# Replacements in a minibinder against a DUF47 domain-containing protein

The target was a DUF47 domain-containing protein from a Bacteroidales bacterium.

Target sequence: MTKDSILKVFTPKYHALFPVFEKSADNLKSAGLKLKILMNTTNQGEKEAIITELGKLEAKGDKIAGEIYLILDKLLIIPFDREDINRLVNRINELLHQITEIGKMTGMVKSPGIIPVYQELAEIISLSADEVASILLSLKDINNTKKKITETCRSISRLEKQAEEIFYEGVNGLFASAKGDIIHLSLRKKTIEIFLECIAQIREISESVRTIVIKAS

Starting binder sequence: MTEEELYELRMAYLRLIFDLSDEAIRVLARSNGEDPADVEEAAAIKERINRAIRDLRRRLRAAS

This is the structural model for those sequences.
């Protein structure tokens, strides 16, 4: 048993990270799912309730991130670069904020219908959130899950490319429905842009994870 | 092309498409979409967006 292995056994605060990573994973999966449901919902009262729930998941994400920072600040030795974990946690929390912002933007528009580009992009974000959650759950056993994590990052890359194609079609279709409501057009364009910011954040999460895997090798 | 070069190419085209979209919205905003001349000008910008999308797709296929 190495010196680092002995310290892990005698420093129970290191093991406290993984239950908090599980909370983060569950919270992110929930946010992705709520966004997906929101984009398939037409009833205004139900939409408002889902937007409120996204705000609660965002606030929970802030608390979870803070909990991770406190644990990291107290640990003497961890098997990960602290900056890499902090960056990953920051990016996941920013993604939660961006998902909530999309919800608030769609709540500002009293549209009677479903917007297909929002449905498709929300599906991609929900699937990507599931992949990020899987990575978080795998970190406790990183030495045995490096290949799985790497394959998950490739799955994220495929989802990212799908999202970009959906975005190109969404922007092209934006002007087909724009007659007589420029404020509505501007809000739709801004909402699509925030969706793309989520996709970019997911890419950055994947890159952060690749760095963690390389350093653990 | 490397994966990073491909990513930079996609991001450059996305920025262009966003900028053209902003221009089209500004044109339509002059008359709240009611002046046919503004609608026609915005349609020309939409065609520039479509050309950019087609060009990107062509370049991505050539790199695969």

Every structure and binding outcome described here was computed, and none was measured experimentally.

## p.Lys46Thr

The replacement p.Lys46Thr, in the binder's second helix, was predicted to be harmless, with no real gain either. Lysine had rested against target Asn172 and Phe175, whereas threonine only grazed Phe175, suggesting that a long, charged side chain was dispensable here. The starting design remained the running best.

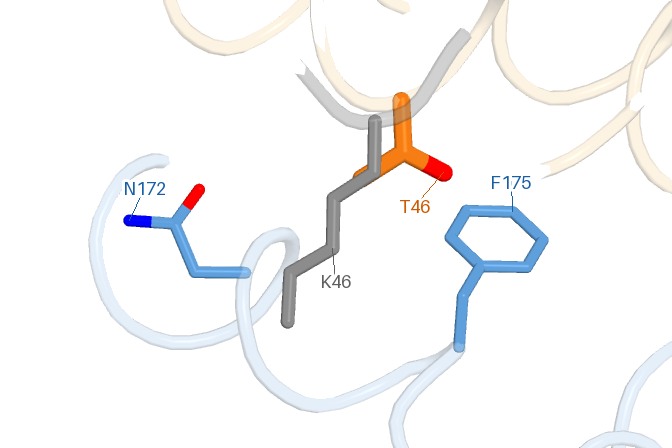
The p.Lys46Thr site with target Asn172 and Phe175, showing the old side chain in gray, the new one in orange and target residues in blue. Here and below, any dashes link polar atoms that lie close in one sampled model; a bond that most other predictions lack is treated as absent in the text.

## p.Tyr7Gln

In the first helix, p.Tyr7Gln was predicted to be harmful and was dropped. Both side chains lay against target Arg203, but neighboring binder Arg10 lost its packing against target Glu164 and its proximity to Arg203. The aromatic ring may have helped organize this charged patch.

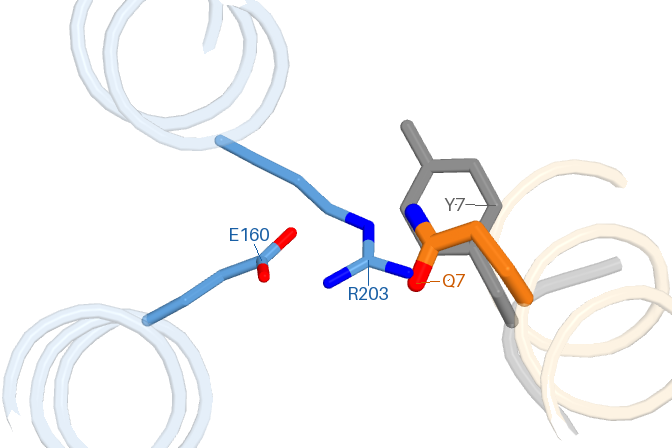
The p.Tyr7Gln site with target Glu160 and Arg203.

## p.Phe18Leu

The first-helix mutant p.Phe18Leu was predicted to be strongly helpful and became the running best. Leucine kept phenylalanine's contacts with target Phe167, Glu193 and Leu196, and added both packing and a backbone hydrogen bond with target Lys189. Binder Asn32 also gained a main-chain hydrogen bond to target Gly180. The smaller hydrophobic side chain perhaps let the helix settle more comfortably.

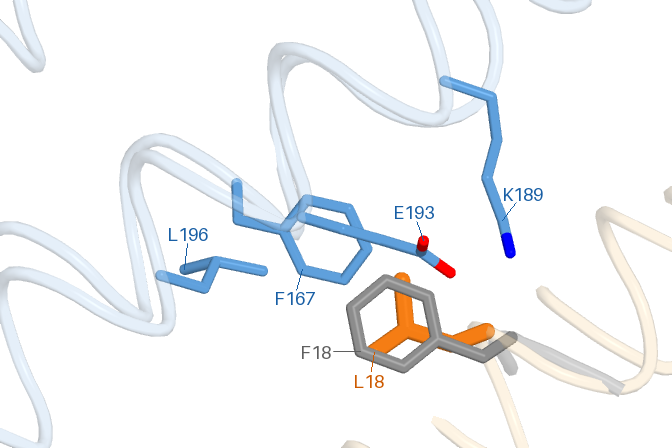
The p.Phe18Leu site with target Phe167, Lys189, Glu193 and Leu196.

## p.Gly33Asp + p.Arg57Ser

Together, p.Gly33Asp + p.Arg57Ser were predicted to be very harmful, and neither was kept. In the loop, aspartate hydrogen-bonded to the backbone of target Gly180, where glycine had only brushed nearby residues. In the second helix, serine gave up arginine's salt bridges to target Glu165 and Glu169. That loss was a plausible cause, although removing a flexible loop glycine could also have contributed.

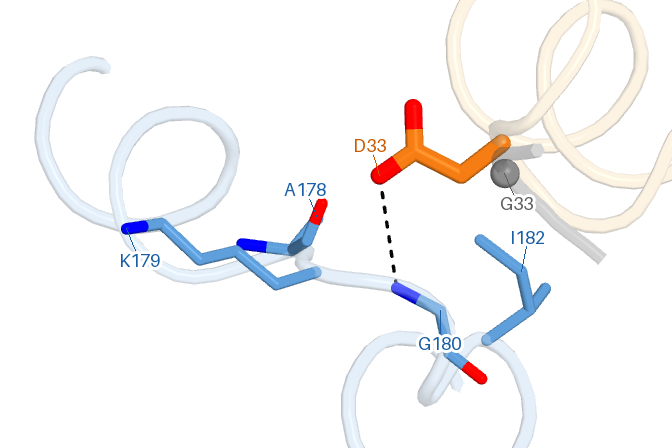
The p.Gly33Asp site with target Ala178, Lys179, Gly180 and Ile182.

## p.Leu18Tyr + p.Ile53Leu

The mutant p.Leu18Tyr + p.Ile53Leu was predicted to be strongly harmful and was discarded. Tyrosine still touched target Phe167, Glu193 and Leu196 but lost both interactions with Lys189, resembling the original phenylalanine. Binder position 53, in the second helix, stayed against target Tyr168. The returning aromatic bulk seemed the likelier cause, though the replacements were not separated.

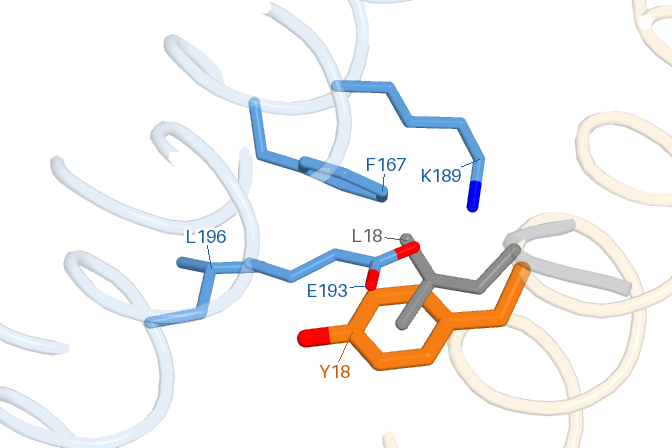
The p.Leu18Tyr site with target Phe167, Lys189, Glu193 and Leu196.

## p.Arg10Gln

A severely harmful effect was predicted for p.Arg10Gln, leaving the running best unchanged. This first-helix arginine had formed salt bridges with target Glu160 and Glu164, despite lying near the target's positive Lys161 and Arg203. With neutral glutamine, the binder could not be placed reliably, suggesting that the attractions had outweighed the repulsions.

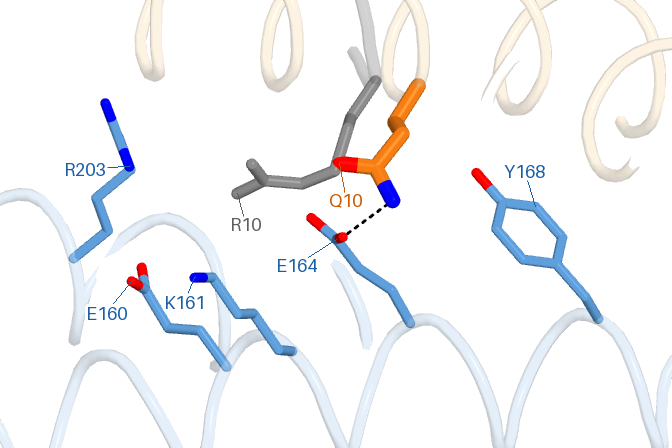
The p.Arg10Gln site with target Glu160, Lys161, Glu164, Tyr168 and Arg203.

## p.Arg10Leu + p.Asp22Ser

The first-helix pair p.Arg10Leu + p.Asp22Ser was predicted to be very harmful and was not retained. It removed the arginine that paired with target Glu160 and Glu164 and the aspartate that paired with target Lys189. No dependable bound arrangement emerged. Because losing binder Arg10 alone had already been costly, the role of Asp22 stayed unresolved.

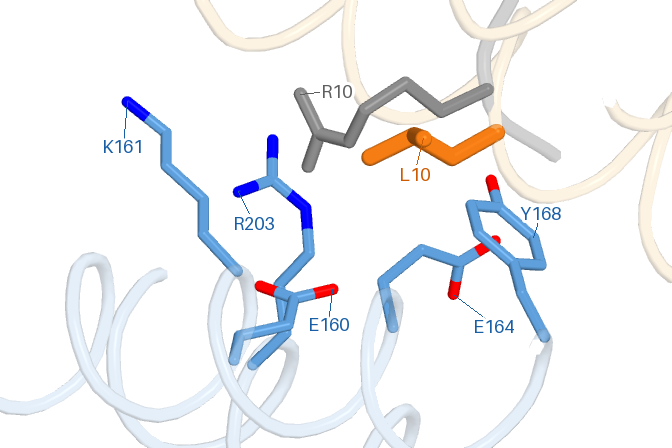
The p.Arg10Leu site with target Glu160, Lys161, Glu164, Tyr168 and Arg203.

## p.Ser21Thr + p.Asn32Leu

Combining p.Ser21Thr + p.Asn32Leu was predicted to be helpful, and both joined Leu18 in the running best. In the first helix, threonine kept serine's contact with target Lys189 while adding a methyl group. In the loop, leucine exchanged asparagine's packing and main-chain hydrogen bond with target Gly180 for contact with target Ile182. Added nonpolar surface at either site could have explained the gain.

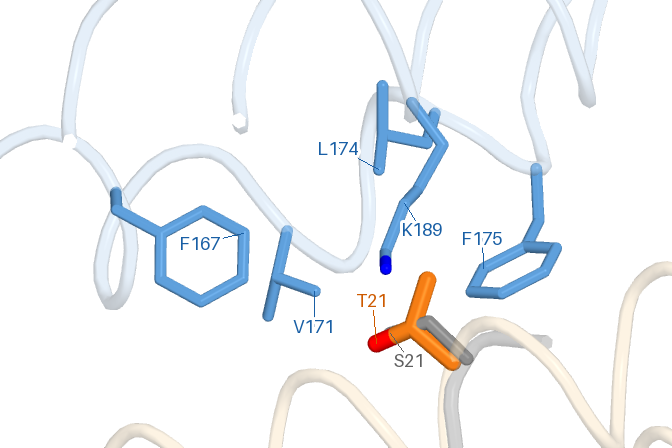
The p.Ser21Thr site with target Phe167, Val171, Leu174, Phe175 and Lys189.

## p.Leu18Phe + p.Arg48Ala

The mutant p.Leu18Phe + p.Arg48Ala was predicted to be severely harmful and was set aside. Binder Leu18 had touched target Phe167 and made a backbone hydrogen bond with Lys189, while second-helix Arg48 had no consistent target partner. The mutant's position on the target was uncertain. This agreed with the earlier preference for leucine, although an effect of Arg48 on the binder's fold could not be excluded.

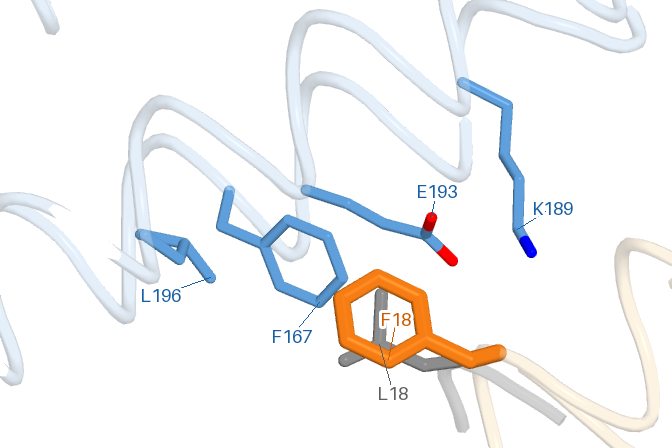
The p.Leu18Phe site with target Phe167, Lys189, Glu193 and Leu196.

## p.Leu14Phe + p.Leu28Tyr

In the first helix, p.Leu14Phe + p.Leu28Tyr were predicted to be strongly harmful and were dropped. Phenylalanine kept contact with target Phe167 and Tyr168 and reached Glu164, but the backbone hydrogen bond to Tyr168 disappeared. Tyrosine left target Ile182 for Lys179 and a hydrogen bond to the Gly180 backbone. One or both rings may have fitted less well than leucine, despite finding new partners.

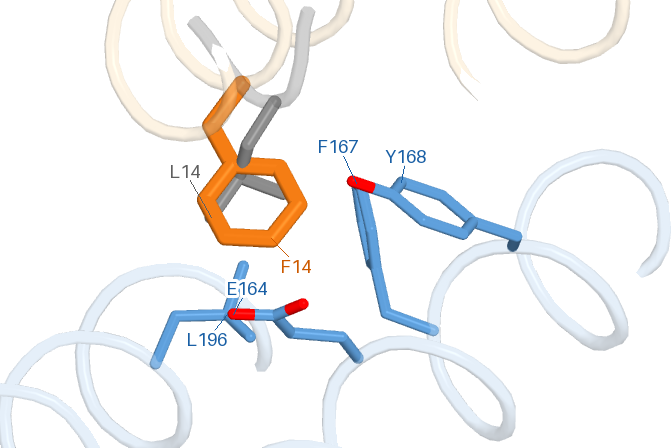
The p.Leu14Phe site with target Glu164, Phe167, Tyr168 and Leu196.

## p.Tyr7Phe + p.Ile17Met

For p.Tyr7Phe + p.Ile17Met, both in the first helix, the predicted effect was very harmful, so the running best stood. Phenylalanine remained against target Arg203, while methionine kept target Tyr168 but lost Phe167. Binder Leu18 also left Phe167, and binder Asn50 lost its hydrogen bond to target Asn172. Rearranged central packing or the missing tyrosine hydroxyl could have been responsible.

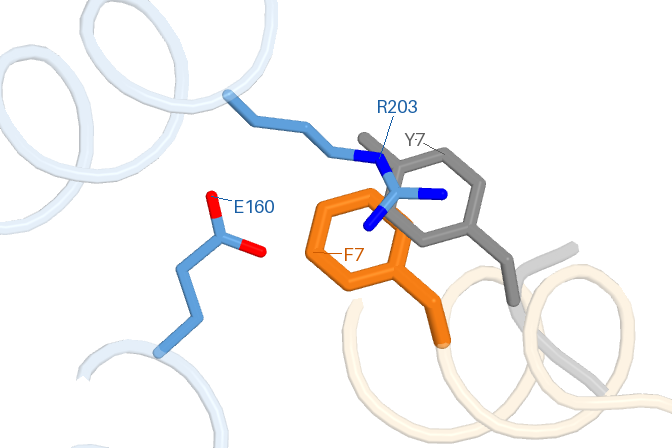
The p.Tyr7Phe site with target Glu160 and Arg203.

## p.Thr21Asp

The single replacement p.Thr21Asp was predicted to be severely harmful and was rejected. Threonine had lain against target Lys189, and aspartate yielded no trustworthy model of the complex. Although an acid might pair with that lysine, the target's nearby Val171, Leu174 and Phe175 are nonpolar, so burying a charge probably cost too much.

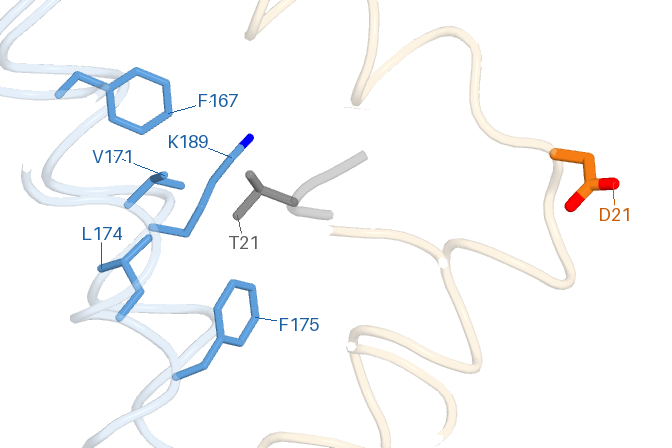
The p.Thr21Asp mutant laid onto the earlier design's pose, with target Phe167, Val171, Leu174, Phe175 and Lys189.

## p.Glu3Lys + p.Ile53Pro

The pair p.Glu3Lys + p.Ile53Pro was predicted to be very harmful and was not carried forward. Binder Glu3, early in the first helix, had only skimmed target Lys161, while Ile53 had rested on target Tyr168. The mutant could not be positioned with confidence. Proline likely disturbed the second helix, although the new lysine might also have repelled Lys161.

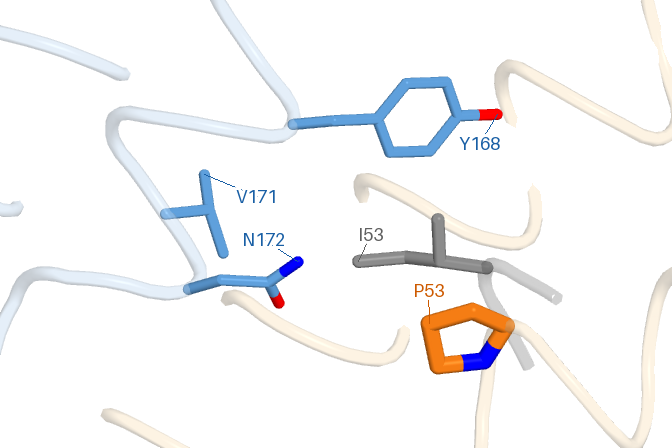
The p.Ile53Pro site with target Tyr168, Val171 and Asn172.

## p.Ile25Tyr + p.Lys46Ala

The mutant p.Ile25Tyr + p.Lys46Ala was predicted to be harmful and did not displace the running best. In the first helix, tyrosine preserved isoleucine's contacts with target Leu185 and Ser186 but lost Lys189. Alanine, like lysine, touched target Phe175. Since binder position 46 had tolerated shortening before, tyrosine was the more likely, though unproven, cause.

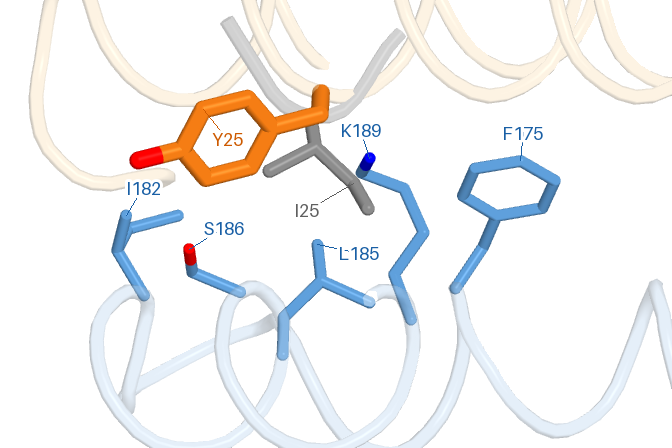
The p.Ile25Tyr site with target Phe175, Ile182, Leu185, Ser186 and Lys189.

## p.Lys46Leu

On its own, p.Lys46Leu was predicted to be harmless but essentially neutral, and it was not adopted. Leucine retained the contact with target Phe175 and added Asn172, while binder Ile25 also reached Phe175. The extra contacts brought no evident advantage.

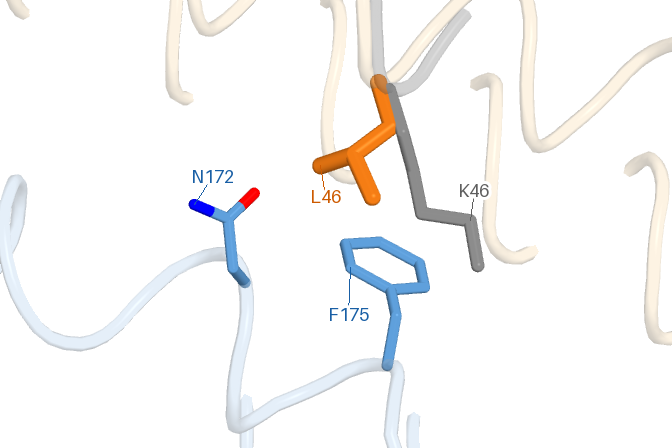
The p.Lys46Leu site with target Asn172 and Phe175.

## p.Glu40Ala + p.Lys46Ile

The second-helix pair p.Glu40Ala + p.Lys46Ile was predicted to be helpful and entered the running best. Binder position 40 had no lasting target contact in either form, and isoleucine lay against target Phe175 as lysine had. Elsewhere, binder Tyr7 gained a hydrogen bond to target Glu160, and binder Ile25 reached Phe175. Isoleucine may have suited this patch, but the neutral leucine mutant had made similar contacts there, so packing did not clearly explain the gain, and neither replacement could be credited alone.

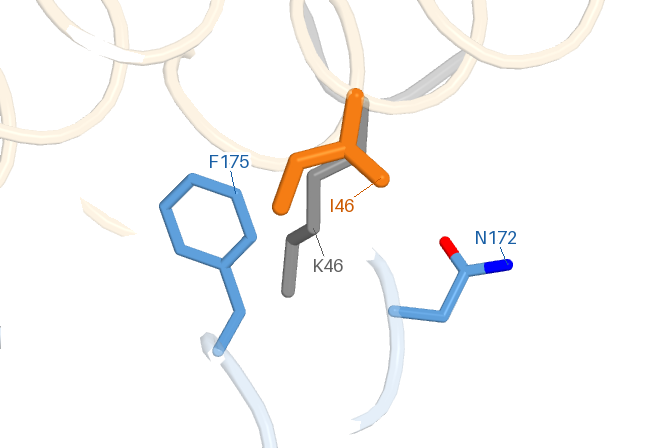
The p.Lys46Ile site with target Asn172 and Phe175.

## The final design and the target's preferences

The best design overall carried p.Phe18Leu + p.Ser21Thr + p.Asn32Leu + p.Glu40Ala + p.Lys46Ile. It was predicted to be far better than the start, with a confidently modelled interface.

Final binder sequence: MTEEELYELRMAYLRLILDLTDEAIRVLARSLGEDPADVAEAAAIIERINRAIRDLRRRLRAAS

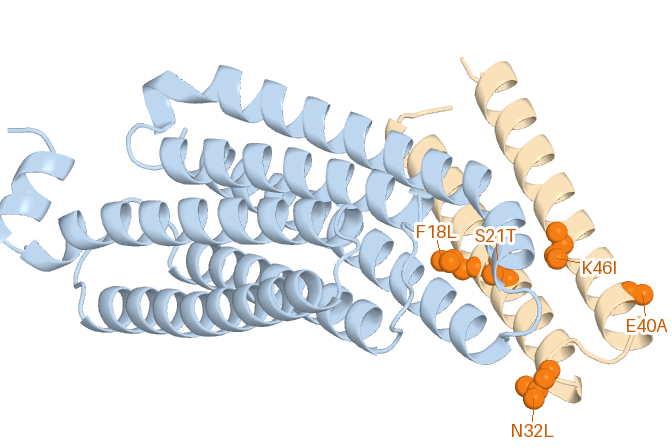
The whole final complex, with the target in pale blue, the binder in pale orange and side chains that differ from the start as orange spheres.

The predictions favored a largely aliphatic binder face over the target's aromatic residues. Binder Leu14, Ile17 and Leu18 covered target Phe167, while Leu14, Ile17, Ile53 and Leu56 met target Tyr168. Binder Thr21, Ala24, Ile25, Leu28 and Ile46 surrounded target Phe175, with position 46 tolerating several side chains, and Leu28 and Leu32 reached target Ile182. Leucine instead of phenylalanine at binder position 18 was the clearest single gain.

Around this core, the favored designs kept complementary polar groups: binder Tyr7 by target Glu160 and Arg203, Arg10 by target Glu164, Asp22 by target Lys189, Asn50 by target Asn172, and Arg57 by target Glu165 and Glu169. Of these, only Tyr7 and Arg10 were tested individually.

The predictions argued most directly against phenylalanine at binder position 18, an acid at 21, and glutamine at 7 or 10. With less certainty, because the replacements came in pairs, they also disfavored aromatic rings at 14, 25 and 28, methionine at 17, proline at 53 and the loss of arginine at 57.